Q: The target is arsenate reductase from Gammaproteobacteria, an enzyme that reduces arsenate to arsenite. Its sequence is: METMRVLFLCTGNACRSQMAEGWARELAGDIIKIKSAGIEAHGQNTHAINVMNEVGIDISQQESIRINAEMLEWTDLLVTLCDNAEEQCPVISPHTMKLHLPLADPAKFRGTEEEVLAEFQEAREKVRQRVEYVIEQITASVKK

The starting binder is a nanobody: EVQLVESGGGLVQAGGSLRLSCVASGITSGLLMMAWYRQPPGNERDWVATILGDFTNYADSVKGRFTVSRDNAKNTLYLQMNSLEPEDTATYYCWDRIRDIWGQGTLVTVSS

The predicted pose of the binder on its target:
């Protein structure tokens, strides 16, 4: 039996989709195969790495990658995490399922260092909830 | 060994309805991501619909007329086809994406 292949997509692959990849690896184990990408490749955001480390997940070795045709062909379930990624996504295979679960870009928030950290911590938890929802949909198909 | 068997095909008048079934046997871990394809006479196999959990996606040509669903207790995938048109005439196949297994197909003929 092959495993479900999931791609998390956002604009820059710097924050939201990077955190989603980290959460999915932690929560799904061997149930799914995971990649993340962006419409552009902005490099990893340091705040995203730091807040994931707070919960024991090291995403620092993940790559920031621009979406390409090979990744789209590989994908069974494409999860978009912002409106721009949903709008700018290249053509996908007909059988690929697309799921739109947007959240605000924490990197656009302006404030004190403490306020910025809190914004990234909140985004981390919102991403976790979305990843849990994705896993539930996949396992619901198996359970009953 | 997992096998998929489609049924429910037949001759129907334009504007009519038909419900196809795809029964999976030899399943121990359930059906994850399933799809319906169709092959019109003399043409290539075209995607119709996909289901994963509660989520469904449809080809534009069938959206609003066809509904894919499943019954996990029976390991059965369904395709409810309404408002049928002659261009819906095809052999319909179910596909298990994860196992990469196809059924043998069931013929649907829509008369004008």

Where does it sit?

A: On a site formed by the target's N-terminus, its C-terminal helix, and the strands and loops around Asp76 and Met97. Numbering is sequential along each chain, with no antibody scheme. All structures and outcomes come from comparing computed models of the interface, not from measurement.

Q: The first candidate is S29D+D54E. What happens?

A: Originally, binder Ser29 grazes target Val142, and binder Asp54 makes a backbone hydrogen bond to target Gln137. The candidate is a better predicted binder and becomes the baseline, the design that further edits build on. Asp29 has no stable contact and Glu54 only brushes Gln137, so the contacts don't explain the gain.

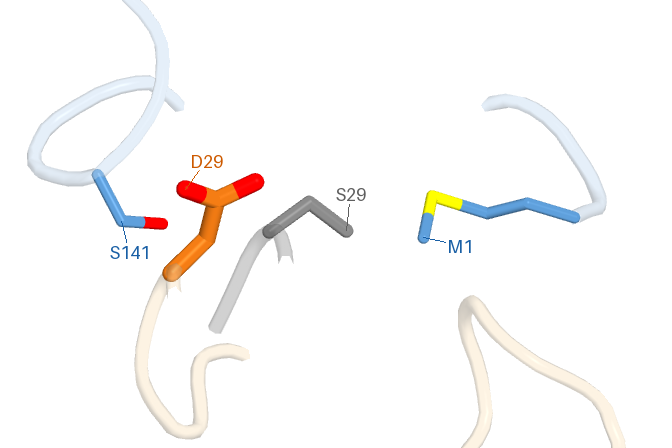
S29D is shown near target Met1 and Ser141, with the old side chain gray, the new one orange and target residues blue. These views use one predicted model apiece and draw its polar contacts as dashes; a bond that most other predictions lack is treated as absent in the text.

Q: What about F55S+R97W?

A: Phe55, in CDR2, rests on target Met97, Leu99, Tyr133 and Gln137. Arg97, in CDR3, forms salt bridges with target Glu2 and Asp76, though it also lies near the target's positive Arg5. The pair gives a far poorer predicted binder, with no reliable placement on the target. Losing either the hydrophobic cover or the charge pairing could be responsible.

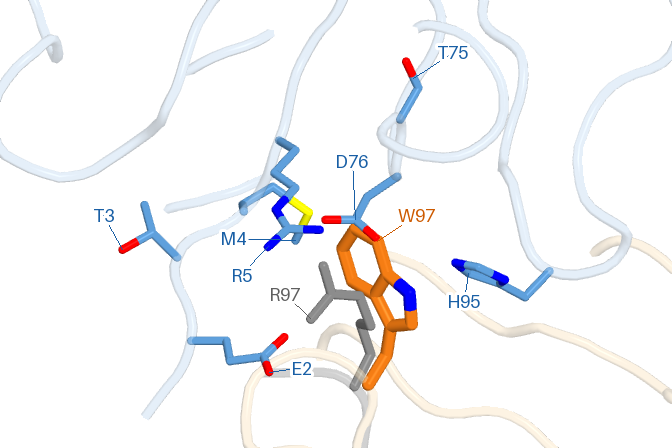
R97W is overlaid on the baseline pose near target Glu2, Arg5 and Asp76.

Q: How does M33E fare?

A: Met33, in CDR1, lies against target Met4 and Asp76. This is a far poorer predicted binder, again without a dependable pose. Glutamate probably brings a negative charge too close to Asp76 while removing a nonpolar partner for Met4.

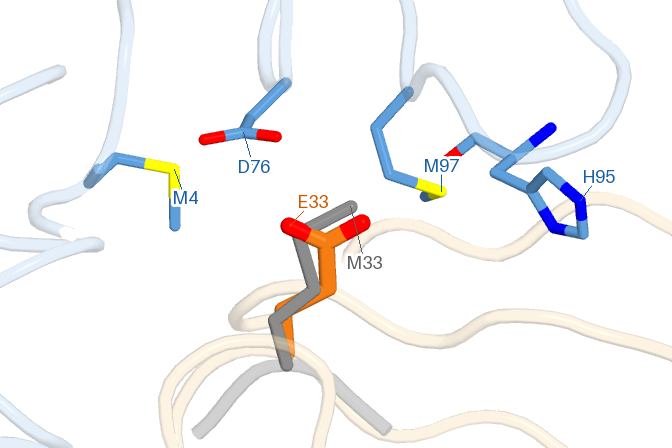
M33E is shown with target Met4, Asp76, His95 and Met97.

Q: And R97W alone?

A: It removes the binder's arginine bridges to target Glu2 and Asp76 while keeping binder Phe55. The result is a far poorer predicted binder that finds no convincing pose. This edit is damaging by itself, likely because a bulky neutral ring cannot pair with carboxylates. The separate effect of F55S remains unknown.

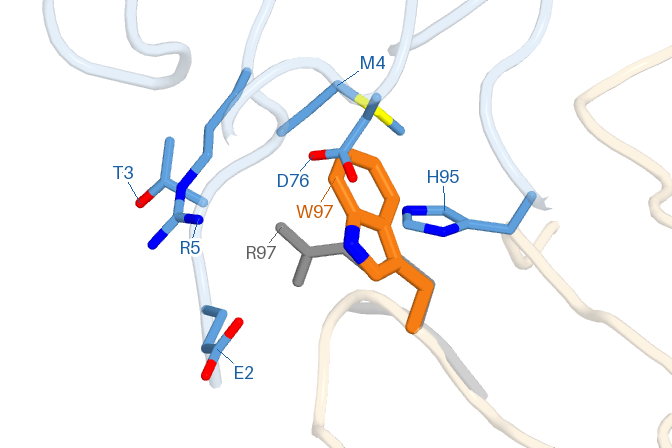
R97W is superimposed on the baseline pose beside target Glu2, Asp76 and His95.

Q: What does T56L do?

A: Thr56, in CDR2, only skims target Met97. The candidate is neither a better nor a poorer predicted binder, so the baseline stays. Leucine skims Met97 too, suggesting a peripheral position. Elsewhere, binder Leu31 gains a backbone hydrogen bond to target Ser141, without evident benefit.

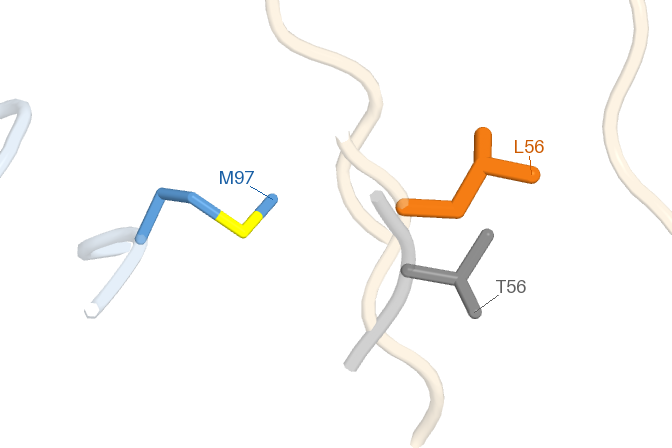
T56L is shown beside target Met97.

Q: What comes of L32I+N57W?

A: In the baseline, CDR1's Leu32 contacts target Met4 and Ile138, and CDR2's Asn57 contacts target Met97. Together the edits make a better predicted binder, and both are kept. Ile32 meets target Val142, while Trp57 covers target Leu77 and Met97 and hydrogen bonds to the backbone of target Lys98. Binder Met33 and Trp47 also reach Met97. Enclosing that methionine may help, but neither edit can be credited separately.

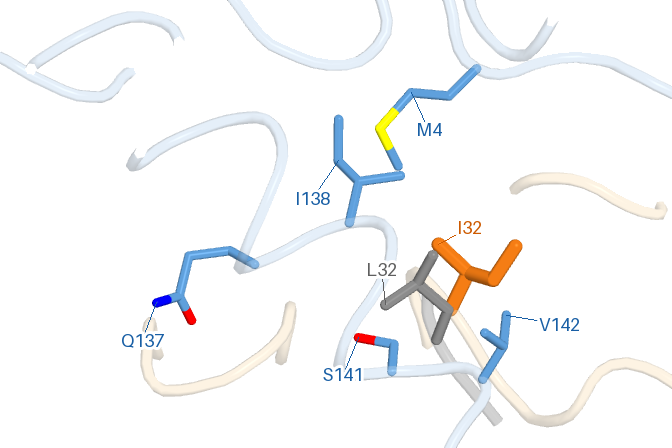
L32I is shown with target Met4, Ile138 and Val142.

Q: What happens with W57K?

A: It replaces the ring lying on target Leu77 and Met97. The candidate is about as good a predicted binder, and Trp57 stays. Lysine still touches Met97 and hydrogen bonds to the backbone of target Ser93, Pro94 and Thr96. Both side chains offer nonpolar surface and a hydrogen bond donor, which may explain the tie.

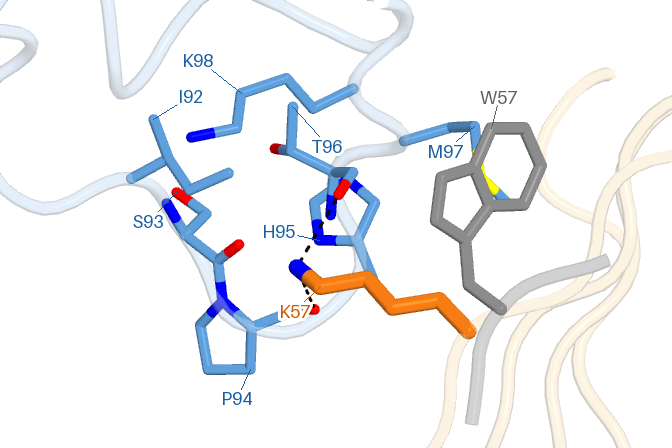
W57K is shown along the target stretch from Ile92 to Lys98.

Q: And F55M?

A: Binder Phe55 now sits against target Leu99, Tyr133 and Gln137. Methionine yields a better predicted binder and joins the baseline. It keeps the same partners, while binder Leu52 gains contact with Gln137. A flexible hydrophobic chain may fit more easily than a rigid ring.

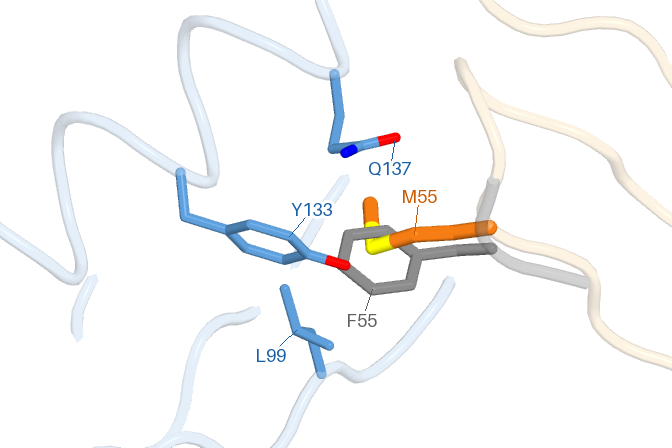
F55M is shown against target Leu99, Tyr133 and Gln137.

Q: How does I98L turn out?

A: Ile98, in CDR3, lies along target Glu2, Thr3 and Met4. The candidate is a better predicted binder and the new baseline. Leu98 contacts target Met1 and Met4 and forms a backbone-to-backbone hydrogen bond with Glu2. Binder Ile32 and Arg99 also reach Met1. Moving the side chain's branch away from the backbone probably lets the target's N-terminus settle closer.

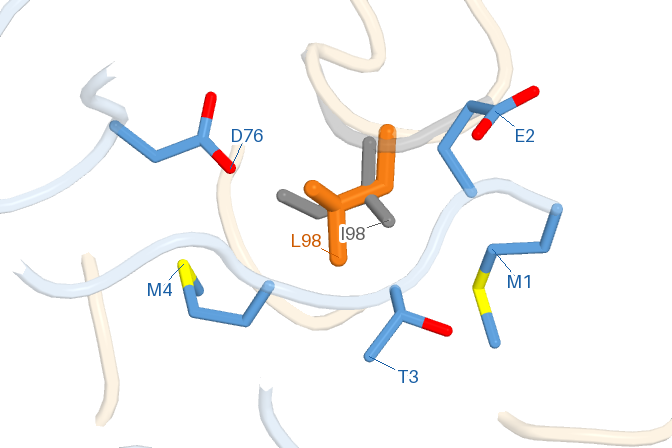
I98L is shown with target Met1, Glu2, Thr3 and Met4.

Q: What about L98K?

A: Binder Leu98 holds target Met1, Met4 and the Glu2 backbone. With lysine, the design is a far poorer predicted binder. The new residue scarcely reaches Met1 and Glu2, and binder Leu52 loses target Met4 and Leu77. A charge seems ill suited to this methionine-lined patch.

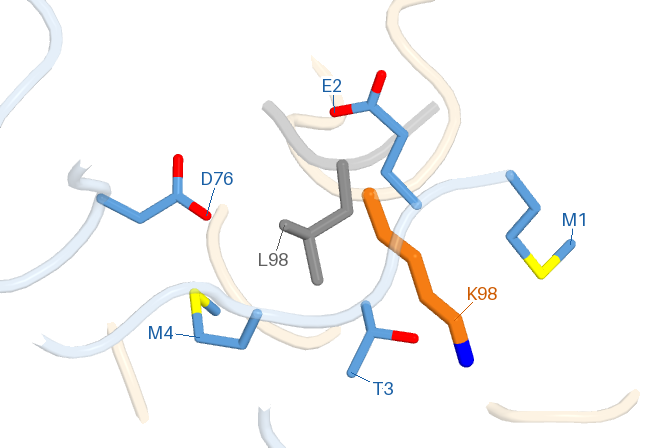
L98K is shown near target Met1, Glu2 and Met4.

Q: What does L31F+L98I give?

A: Leu31, in CDR1, makes a backbone hydrogen bond to target Ser141, and binder Leu98 engages the target's N-terminus. This is a poorer predicted binder. Phe31 only brushes target Ser141 and Val142, while Ile98 touches target Glu2, Met4 and Asp76 without the backbone bond. Undoing I98L could account for the loss, leaving phenylalanine's effect unclear.

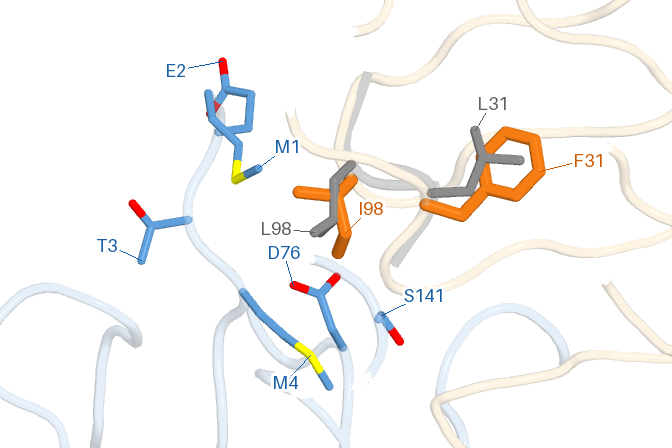
L98I and L31F are shown with target Met1, Glu2, Met4 and Ser141.

Q: And T50V+L98I?

A: Thr50, in CDR2, rests on target Met97, and binder Leu98 on target Met1 and Met4. The combination is a far poorer predicted binder. Val50 keeps Met97, but Ile98 misses Met1, and binder Met33 and Trp47 lose target Asp76 and Pro94, respectively. The drop exceeds what reversing I98L should cost, so losing threonine's hydroxyl probably contributes.

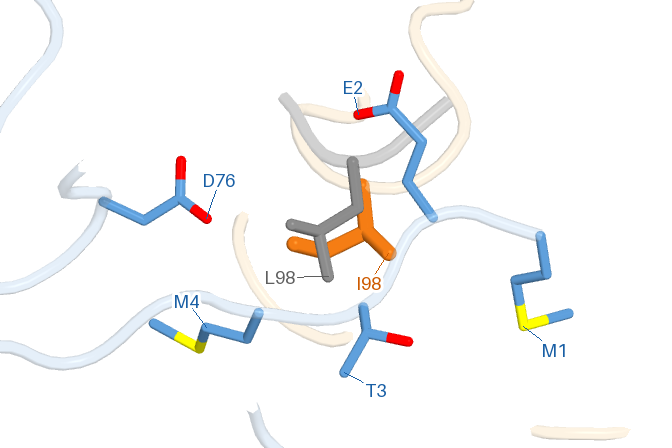
L98I is shown with target Met1, Glu2, Met4 and Asp76.

Q: How does D29S+L52W fare?

A: Binder Asp29 now touches target Met1, while CDR2's Leu52 nestles among target Met4, Leu77 and Ile138. A far poorer predicted binder results, with no trustworthy pose. Tryptophan is plausibly too large for that space, although the edits aren't separated here.

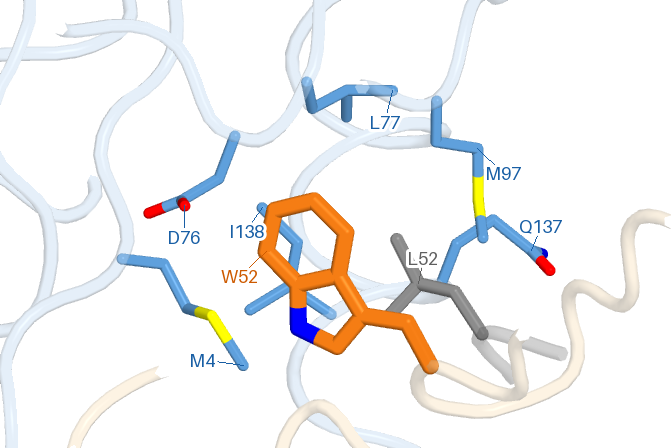
L52W is shown among target Met4, Leu77 and Ile138.

Q: What happens with R97E?

A: In this baseline, binder Arg97 forms a salt bridge with target Asp76, hydrogen bonds to the backbone of target Thr75 and leans on target His95. Reversing its charge makes a far poorer predicted binder. Glutamate keeps the His95 contact but loses both polar interactions and sits near Asp76, which likely repels it.

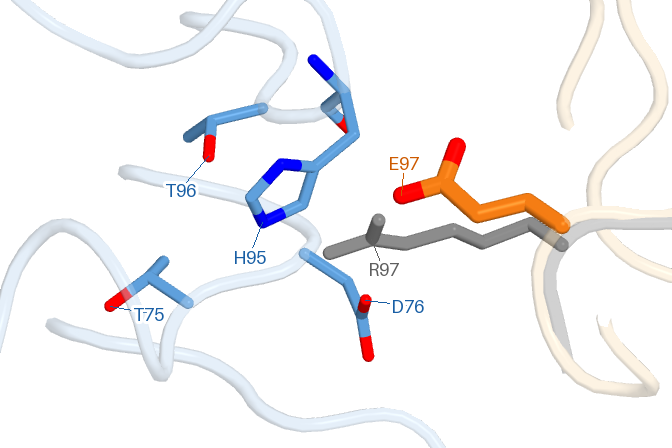
R97E is shown with target Thr75, Asp76 and His95.

Q: What about L31P+R97Q?

A: Binder Leu31 bonds through its backbone to target Ser141, and binder Arg97 pairs with target Asp76. The candidate is a poorer predicted binder. Pro31 meets target Ile138, and binder Ile32 takes over the Ser141 bond. Gln97 hydrogen bonds to Asp76 and the backbone of target His95. Those neutral bonds may partly replace the salt bridge, softening the loss relative to glutamate, though proline's share is unknown.

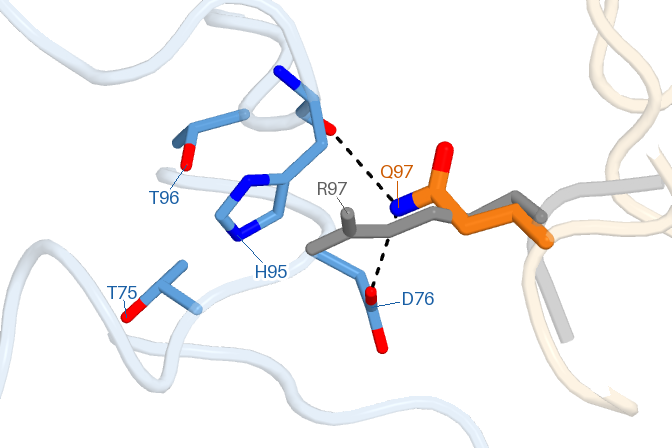
R97Q is shown beside target Thr75, Asp76 and His95.

Q: What does D29R+L31I do?

A: Binder Asp29 touches target Met1, and binder Leu31 has its backbone bond to target Ser141. These edits produce a poorer predicted binder. Ile31 preserves the bond, while Arg29 only grazes target Glu2, Ser141 and Val142. Binder Ile32 and Leu98 both lose Met1, and Leu98 loses its bond to Glu2. A looser hold on the N-terminus is the likely cost, and either edit could cause it.

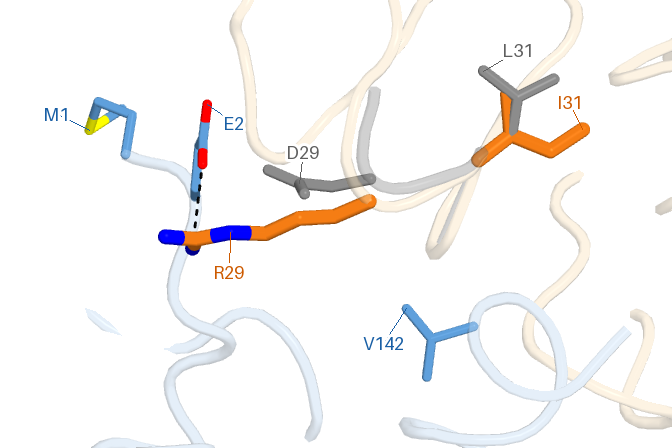
D29R and L31I are shown with target Met1, Glu2 and Val142.

Q: And T50I?

A: Binder Thr50 lies against target Met97. Isoleucine there gives a far poorer predicted binder. It still touches Met97, but binder Met33 loses target Asp76, and framework Trp47 loses target Pro94 and Met97. The valine candidate shows similar losses, so size alone is an unlikely explanation. The hydroxyl may help position neighbouring residues.

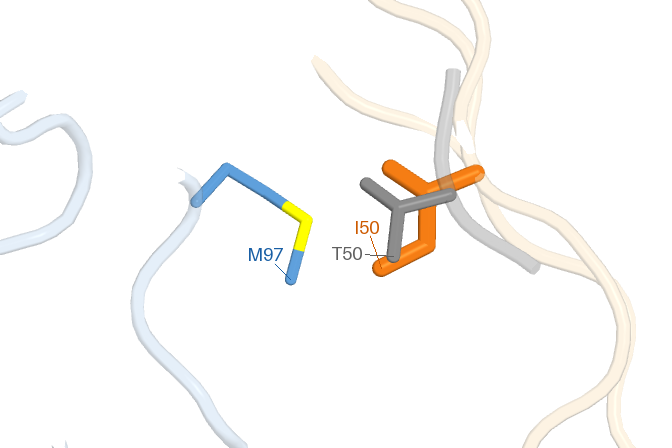
T50I is shown against target Met97.

Q: How does L31R+R97Y turn out?

A: Binder Leu31 bonds to target Ser141, and binder Arg97 engages target Thr75, Asp76 and His95. This candidate is a far poorer predicted binder. Arg31 finds no lasting contact, and Tyr97 hardly reaches His95. Losing the Asp76 pairing fits the other arginine replacements, though L31R may add to the damage.

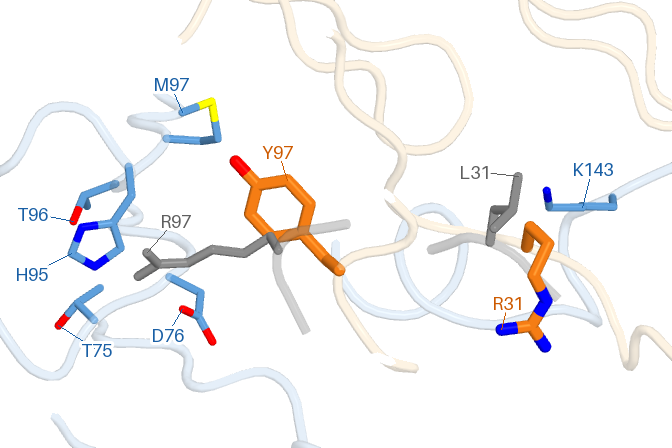
R97Y and L31R are shown with target Thr75, Asp76, His95 and Lys143.

Q: Which design comes out best overall?

A: The baseline carrying S29D+L32I+D54E+F55M+N57W+I98L, a far better predicted binder than the start, with a confidently modelled interface. Its sequence is: EVQLVESGGGLVQAGGSLRLSCVASGITDGLIMMAWYRQPPGNERDWVATILGEMTWYADSVKGRFTVSRDNAKNTLYLQMNSLEPEDTATYYCWDRLRDIWGQGTLVTVSS

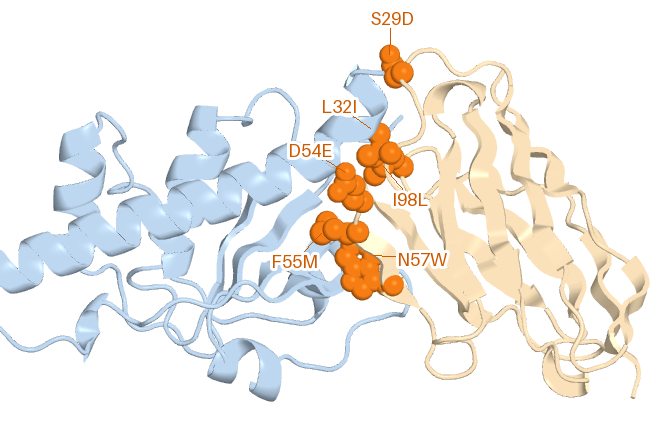
The whole final complex is shown with the target pale blue, the binder pale orange and the side chains that differ from the start as orange spheres.

Q: So what does this target want from a binder?

A: The predictions favor well-fitted hydrophobic side chains beside a charge pair. On the binder, that means arginine at 97 facing target Asp76, and leucine at 98 against target Met1 and Met4, its backbone bonded to target Glu2. Binder Met33 and Leu52 cover the patch around target Met4, and methionine at 55 suits target Leu99 and Tyr133. Beside target Met97, the models prefer threonine at binder position 50 and accept tryptophan or lysine at 57, each able to pack and bond to the target backbone.

They disfavor replacing binder Arg97, placing glutamate at 33 or lysine at 98, and making position 50 purely nonpolar. A large ring at 52 also looks risky, though that evidence comes only from paired edits.